Target, a GAF domain-containing protein from Sphingomonas: MSPHPANEAQREQAVIRSGALHATGRAELQRVVDLACETFVAPMSSVSIVFRDWQYLIATKGMKAGVYRRSTSFCGHAIMAPDTTFCVPDATRDPRFAGNPVVTDGMELRFYAGAPIIDDHGLPLGTICVIDVEPREPISPSEAQCLETLAADIMAIFHRHALVPTGEPV

Starting design, a 65-residue minibinder: MKRIYRFSIEDMKRTLILYVPDGASLGDYESATLELDNGTELEVDDEAVEDFLEKFSDEIEEEEQ

Predicted starting complex, target first:
Amino acid sequence: MSPHPANEAQREQAVIRSGALHATGRAELQRVVDLACETFVAPMSSVSIVFRDWQYLIATKGMKAGVYRRSTSFCGHAIMAPDTTFCVPDATRDPRFAGNPVVTDGMELRFYAGAPIIDDHGLPLGTICVIDVEPREPISPSEAQCLETLAADIMAIFHRHALVPTGEPV
Amino acid sequence: MKRIYRFSIEDMKRTLILYVPDGASLGDYESATLELDNGTELEVDDEAVEDFLEKFSDEIEEEEQ
């Protein structure tokens, strides 16, 4: 199933307009992923931005930041339903992901929960997620709300940086 | 002793940089990074490199290291 084909051009412009990729490595984003790991007692978290055929892990805890393929991403699925938090309690039991390289090899991902980061126009830019190598129970409504709050905080960070000149020394 | 191949990705002014050991083919690169227009660099996973090369292979510039 492809992501919103009718909206994809608009979503790409929303990513560009947001300045999300230029927020890579910022301390404010690092605090969000650190808090996500602490709150969910999870070994891994990331802020992932979906742009064209790639996902950009622009802030991470417990996992390697970088640029990864979109077609095998969990984040790419999560943005398809931007009004809900996306949860895969056990990826080995999910037909969409059981054969995925991050599940069968490498990270050996089992649990994923990610809330879409939504811009002012309702367009999803990516997700804030928590990840575990052990399966978990499906997230509760209060846990989903926690991730959605973090997603809103991230969008606020992007908004502030979109008003500040890029390329400032760190 | 390494060759740098740069690919300009026009939409975001991004550059894919492949570090290729002397004597190796482009497909045997040692590492890959994506440089954003603010100077930020991100490592690029091998599968993502494949996707970049498929879409932008005709924008290759080779540089000496």
């Amino acid at each position: 199933m492809s992501p919103h084909p009718a909206n994809e051009a608009q979503r790409e412009q929303a990513v560009i307009r947001s300045g999300a990729l230029h927020a890579t490595g910022r301390a404010e984003l690092q605090r969000v992923v650190d808090l996500a790991c602490e709150t969910f007692v999870a070994p891994m978290s990331s802020v992932s931005i979906v742009f064209r055929d790639w996902q950009y892990l622009i802030a991470t805890k417990g996992m390697k930041a970088g640029v990864y393929r979109r077609s095998t991403s969990f984040c790419g699925h999560a943005i398809m339903a931007p009004d809900t938090t996306f949860c895969v309690p056990d990826a080995t039991r999910d037909p969409r992901f059981a054969g995925n390289p991050v599940v069968t090899d490498g990270m050996e991902l089992r649990f994923y929960a990610g809330a879409p980061i939504i811009d002012d126009h309702g367009l999803p830019l990516g997700t804030i997620c928590v990840i575990d190598v052990e399966p978990r129970e499906p997230i509760s409504p209060s846990e989903a709300q926690c991730l959605e709050t973090l997603a809103a905080d991230i969008m606020a960070i992007f908004h502030r940086h979109a008003l500040v000149p890029t390329g400032e020394p760190v | 002793m390494k060759r740098i191949y740069r690919f300009s990705i026009e939409d975001m002014k991004r550059t894919l940089i492949l570090y290729v050991p002397d004597g190796a083919s482009l497909g045997d690169y040692e590492s890959a990074t994506l440089e954003l227009d603010n100077g930020t660099e991100l490592e690029v996973d091998d599968e993502a490199v494949e996707d970049f090369l498929e879409k932008f292979s005709d924008e290759i510039e080779e540089e000496e290291q």

The site combines the target's strand residues Phe51, Trp54, Tyr56 and Gly66 to Arg69 with helical Leu21 and His22 and loop residues Thr24, Arg52, Asp53 and Lys64. The binder's fourth strand and the following loop form backbone hydrogen bonds with target Val67, while its helix lies against target Trp54 and presents acidic side chains to Arg69. All structures and outcomes here come from computational prediction, not from an assay. Mutations always refer to the binder.

## Variant 1

Glu43→Asp/Glu50→His alters the fourth strand, where Glu43 forms a salt bridge with target Lys64, and the helix, where Glu50 pairs with target Arg69. Carrying these mutations, the modelled complex appears about as stable as the starting one, which is retained. Both salt bridges disappear, although Asp43 keeps the backbone hydrogen bond to target Val67. Neither charge pair seems essential.

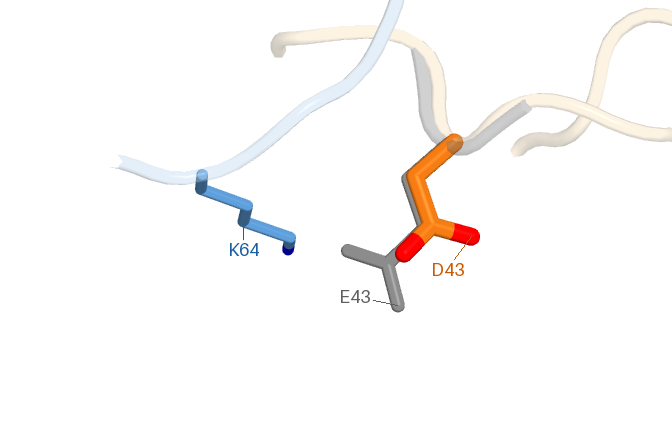
Glu43→Asp beside target Lys64, with the old side chain in gray, the new one in orange and target residues in blue. Dashes in these pictures mark polar contacts in a single prediction; some don't hold up in repeat predictions, and the text doesn't count them.

## Variant 2

Asp11→Tyr/Phe52→Val replaces a loop residue paired with target Arg52 and a helix residue resting on target Trp54. The prediction reads as a loss for binding. Tyr11 lies against target Phe51 and Arg52 without a salt bridge, and Val52 still reaches Trp54. Either the missing charge or the smaller hydrophobic surface could be responsible.

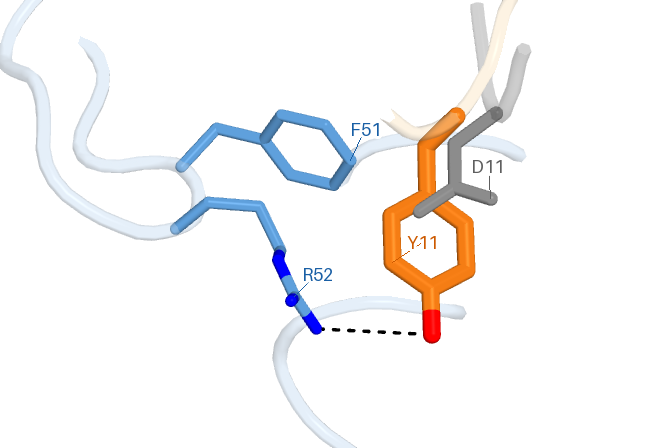
Asp11→Tyr with target Phe51 and Arg52.

## Variant 3

Glu43→Phe puts an aromatic ring in place of the strand glutamate paired with target Lys64. The predicted binding outcome, relative to the starting design, is a gain, and the mutation is carried forward. Phe43 keeps the backbone hydrogen bond and spreads over target Lys64, Gly66 and Tyr68. Covering this patch with a broad nonpolar ring is probably worth more than the salt bridge.

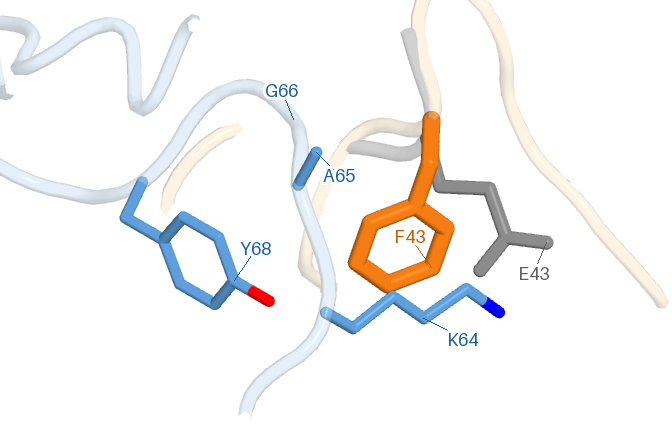
Glu43→Phe with target Lys64, Ala65, Gly66 and Tyr68.

## Variant 4

Glu50→Arg reverses the charge of a helix residue paired with target Arg69. With this mutation, the predicted complex appears about as stable as the best design so far, which stays unchanged. Arg50 makes no lasting target contact. Binder Glu47 and Asp51 still pair with target Arg69, which may make the acid at position 50 redundant.

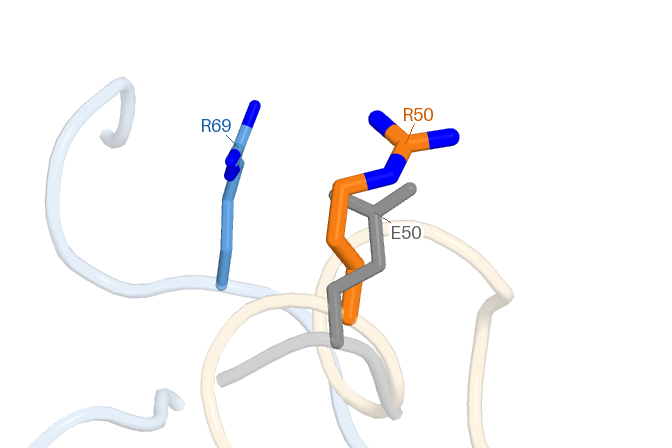
Glu50→Arg with target Arg69.

## Variant 5

Ser8→Pro/Asp11→Glu changes a first-strand residue with no consistent target contact and lengthens the loop acid paired with target Arg52. The computed result amounts to a gain for binding, and both mutations are kept. Glu11 retains the salt bridge and also lies against Arg52, while binder Met12 leaves target Ile16 and gains Arg52 and Trp54. The longer acid may seat the loop better, though Pro8, still outside the interface, could contribute by restricting the backbone.

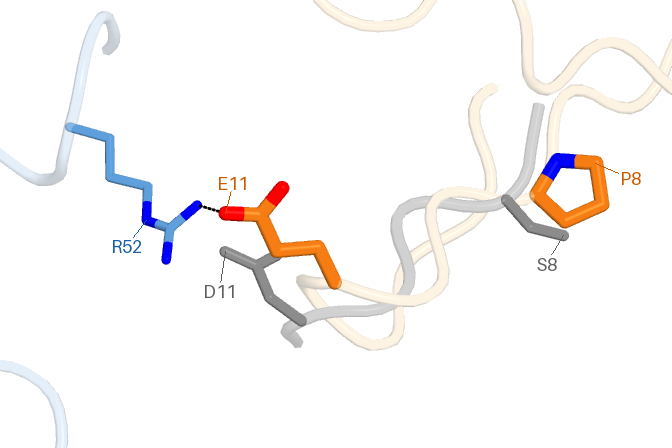
Ser8→Pro/Asp11→Glu with target Arg52.

## Variant 6

Phe43→Asp exchanges the ring covering target Lys64, Gly66 and Tyr68 for a short acid. Against the best design so far, the expected binding outcome is a loss. Asp43 holds the backbone hydrogen bond and the Lys64 contact but reaches neither Gly66 nor Tyr68, supporting the idea that coverage matters more than charge here.

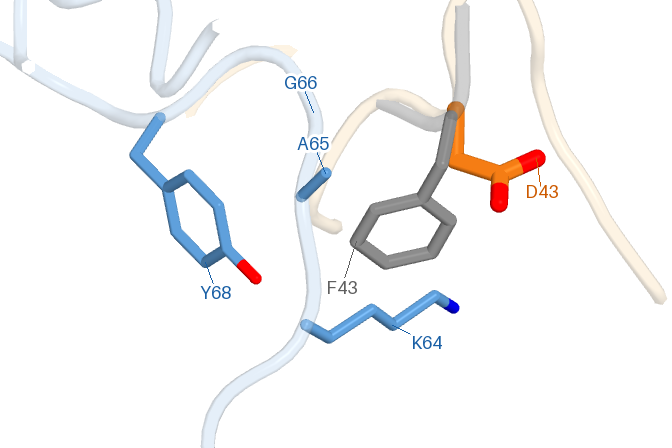
Phe43→Asp with target Lys64, Ala65, Gly66 and Tyr68.

## Variant 7

Asp37→Glu/Val44→Ile enlarges two loop residues, the first hydrogen-bonded to target His22 and the second resting on target Val67. The modelled complex carrying them appears far less stable than the best design so far. Glu37 only grazes His22, and Ile44 stays on Val67 while binder Phe52 loses contact with it. A lost hydrogen bond and crowding around Val67 are both plausible causes.

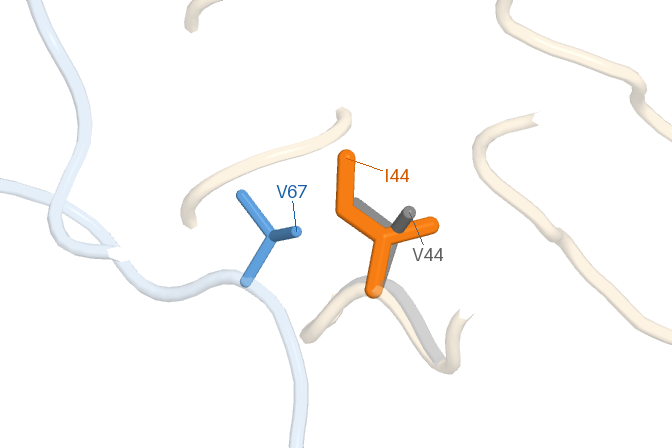
Val44→Ile with target Val67.

## Variant 8

Leu34→Arg/Glu47→Asn replaces a third-strand leucine lying on target Tyr56 and a helix glutamate paired with target Arg69. The prediction points to a large loss for binding. Arg34 contacts target Val67 instead, Asn47 lacks the salt bridge, and binder Leu36 and Asp37 release target His22. A charge within a hydrophobic patch is probably costly, but the two effects cannot be separated.

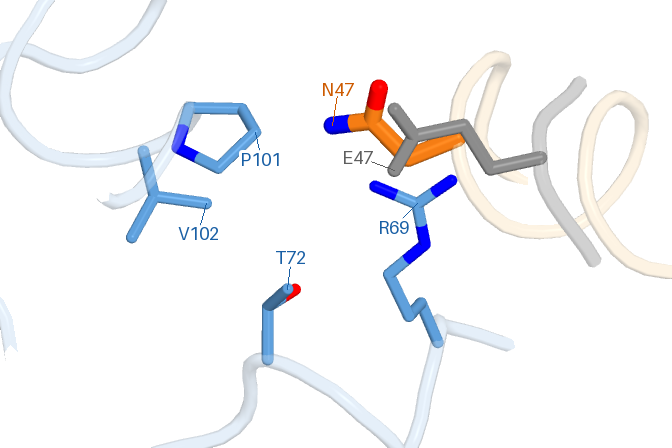
Glu47→Asn with target Arg69, Thr72, Pro101 and Val102.

## Variant 9

Glu47→Tyr changes only the helix residue that engages target Arg69 through packing, a salt bridge and a backbone hydrogen bond. The computed binding outcome, compared with the best design so far, is a loss. Tyr47 reaches target Pro101 but gives up the salt bridge. Elsewhere, binder Met12 leaves target Phe51 and Arg52, and Leu34 leaves target Tyr56, so the cost may involve the overall seating of this design as well as charge.

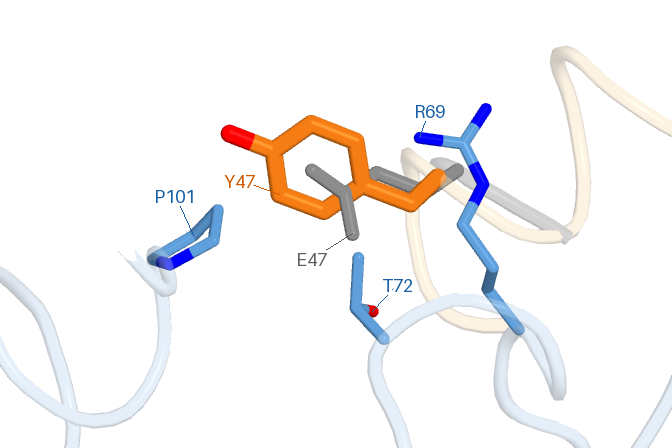
Glu47→Tyr with target Arg69, Thr72 and Pro101.

## Variant 10

Glu47→Leu substitutes an aliphatic side chain for the same partner of target Arg69. With leucine in place, the predicted complex appears less stable than the best design so far. Packing and the backbone hydrogen bond to Arg69 persist without the salt bridge. Other contacts again loosen, including binder Met12 with target Arg52 and binder Asp37 with target His22, and these shifts may contribute.

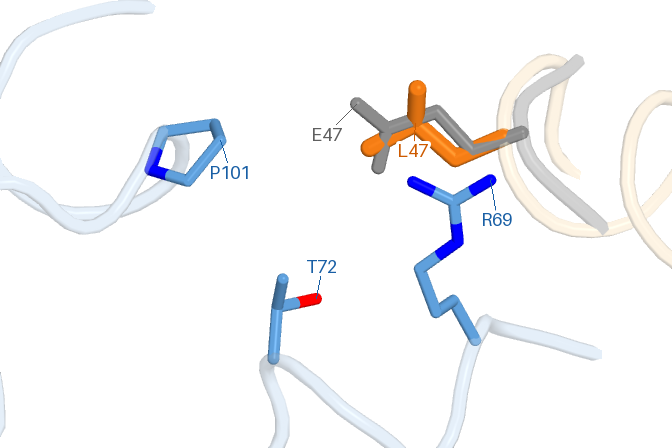
Glu47→Leu with target Arg69, Thr72 and Pro101.

## Variant 11

Arg14→Gln/Glu47→Asp replaces a second-strand arginine that only brushes target Leu21, His22 and Tyr56, and shortens the acid paired with target Arg69. The modelled result is a gain for binding, and both mutations are carried forward. Gln14 lies against target Tyr56 and hydrogen-bonds to it, while Asp47 preserves the Arg69 interactions. Binder Leu34, Leu36 and Asn38 gain contact with target Val67, Leu21 and His22, respectively. A smaller, neutral residue at position 14 may let this face settle, although neither mutation is tested alone.

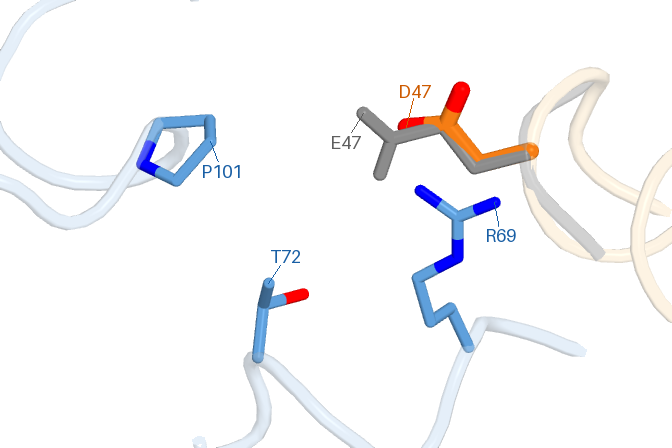
Glu47→Asp with target Arg69, Thr72 and Pro101.

## Variant 12

Glu41→Arg/Asp47→Tyr alters a fourth-strand residue with no persistent target contact and the aspartate paired with target Arg69. The predicted binding outcome is about even with the best design so far, which is retained. Arg41 stays out of the interface, and Tyr47 loses the salt bridge but keeps the other Arg69 interactions. Unlike in variant 9, contacts elsewhere hold, suggesting that the cost of tyrosine depends on the surrounding sequence.

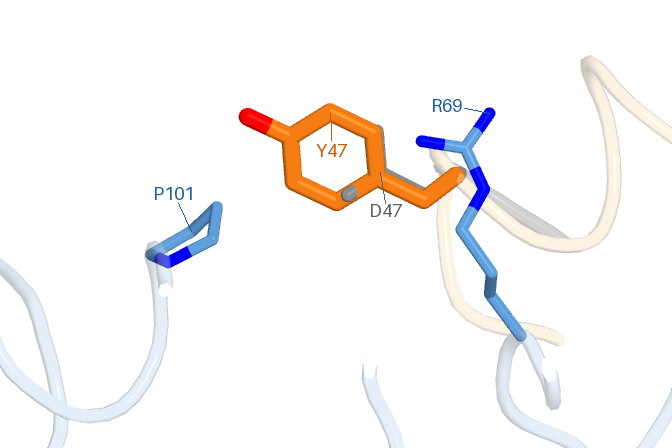
Asp47→Tyr with target Arg69 and Pro101.

## Variant 13

Asp22→Glu/Asp47→Glu lengthens a loop acid outside the interface and the helix acid paired with target Arg69. Carrying both, the modelled complex appears about as stable as the best design so far, and neither is adopted. Glu22 does not engage the target, and Glu47 reproduces the aspartate's contacts. The apparent equivalence of the two acids suggests that Gln14 underlies the gain in variant 11.

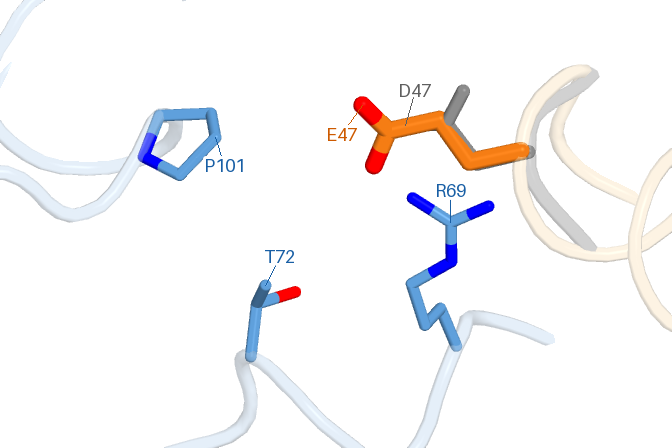
Asp47→Glu with target Arg69, Thr72 and Pro101.

## Variant 14

Glu11→Asp/Leu36→Arg shortens the loop partner of target Arg52 and replaces a third-strand leucine resting on target Leu21. The prediction reads as a large loss for binding. Asp11 keeps its salt bridge, but Arg36 merely skims target Leu21, His22 and Thr24. Binder Met12 leaves target Arg52 and Trp54, and the Gln14 hydrogen bond moves from target Tyr56 to His22. Lost hydrophobic packing is a likely cause, possibly compounded by the shorter acid.

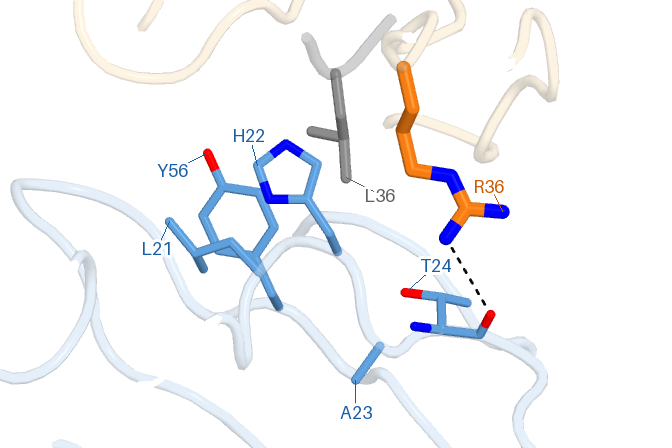
Leu36→Arg with target Leu21, His22, Ala23, Thr24 and Tyr56.

## Variant 15

Asp47→Tyr/Ile60→Leu changes the aspartate paired with target Arg69 and a loop residue that makes no regular target contact. Relative to the best design so far, the expected binding outcome is essentially unchanged, and the mutations are not kept. Leu60 remains outside the interface, and binder Lys55 approaches the similarly charged target Arg52. Tyr47 keeps the packing and backbone hydrogen bond to Arg69, so the salt bridge again seems dispensable in this background.

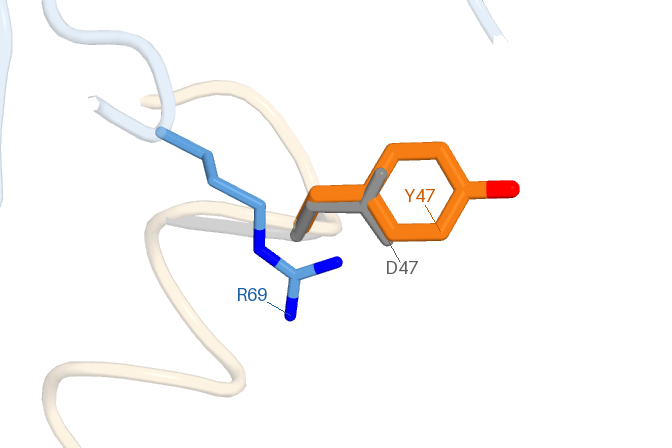
Asp47→Tyr with target Arg69.

## Variant 16

Phe43→Met/Ala48→Met replaces the ring over target Lys64, Gly66 and Tyr68, together with a helix alanine that sits against target Val67 and Tyr68 and makes a backbone hydrogen bond to Trp54. The computed result is a large loss for binding. The binder cannot be placed reliably, so no contacts are available to explain it. Loss of the ring and crowding at position 48 are both possibilities.

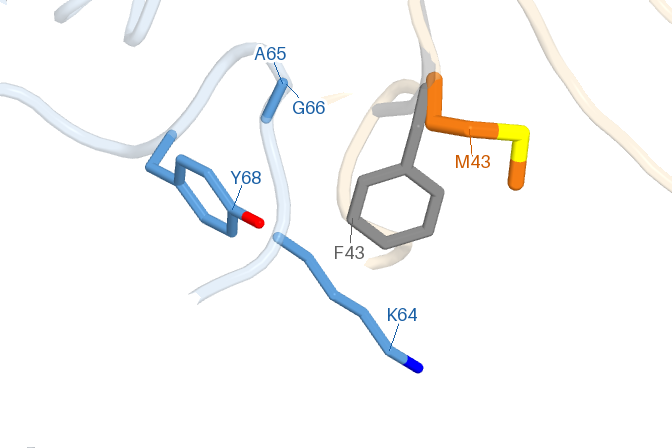
Phe43→Met with target Lys64, Ala65, Gly66 and Tyr68.

## Variant 17

Ala48→Leu enlarges only the helix alanine adjoining target Trp54, Val67 and Tyr68. The predicted binding outcome, against the best design so far, is a large loss. Leu48 contacts these same residues, but binder Leu36, Thr40 and Leu42 separate from target Leu21, Thr24 and Tyr56, respectively. The added bulk probably acts as a wedge, lifting the binder's strands from the target.

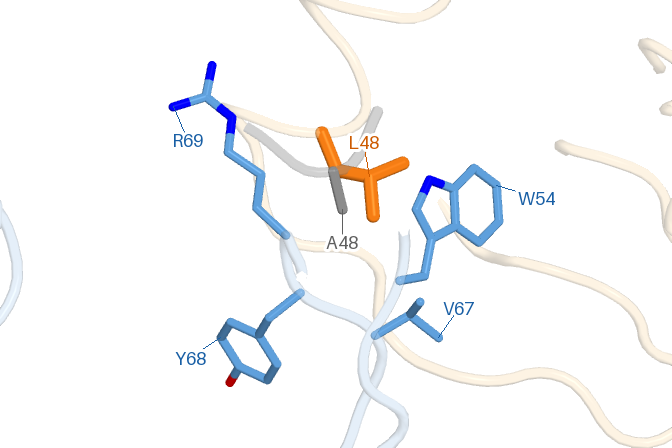
Ala48→Leu with target Trp54, Val67, Tyr68 and Arg69.

## Final design and target preferences

The best design overall is variant 11, which carries Ser8→Pro/Asp11→Glu/Arg14→Gln/Glu43→Phe/Glu47→Asp. Its interface is confidently modelled, and it is predicted to bind far better than the starting design.

Final sequence: MKRIYRFPIEEMKQTLILYVPDGASLGDYESATLELDNGTELFVDDDAVEDFLEKFSDEIEEEEQ

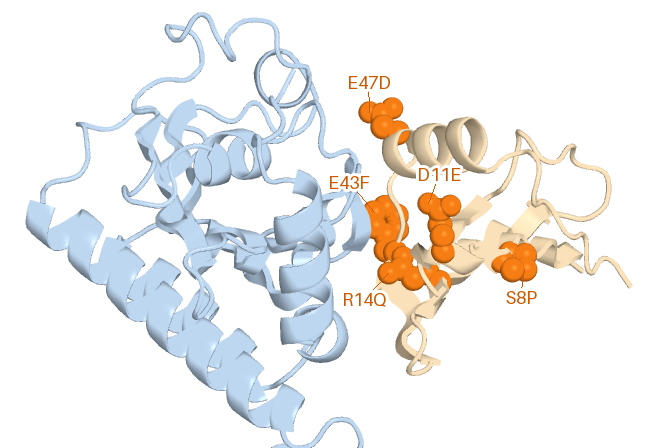
The final complex, with the target in pale blue, the binder in pale orange and side chains that differ from the start as orange spheres.

The predictions favor a binder whose backbone pairs with target Val67 through positions 43 and 45, surrounded by closely fitted nonpolar side chains. These include phenylalanine at 43 over target Lys64, Gly66 and Tyr68, a small alanine at 48, and leucines at 34 and 36 against target Tyr56, Val67 and Leu21. Binder Met12, Phe52 and Phe56 cover target Trp54. The evidence is most direct for positions 43 and 48, where single mutations isolate the effect.

Among polar residues, the favored combination is Glu11 facing target Arg52, Gln14 hydrogen-bonded to target Tyr56 and Asp37 hydrogen-bonded to target His22, each inferred from paired mutations. The helix near target Arg69 is more permissive. Position 50 tolerates histidine or arginine, and either acid suits position 47, where removing the charge is costly in one background and tolerated in another.

The predictions argue against bulk at position 48 and a short acid in place of the ring at 43. With less certainty about the individual cause, they also disfavor arginine at 34 or 36, larger residues at 37 and 44, and tyrosine at 11 combined with valine at 52.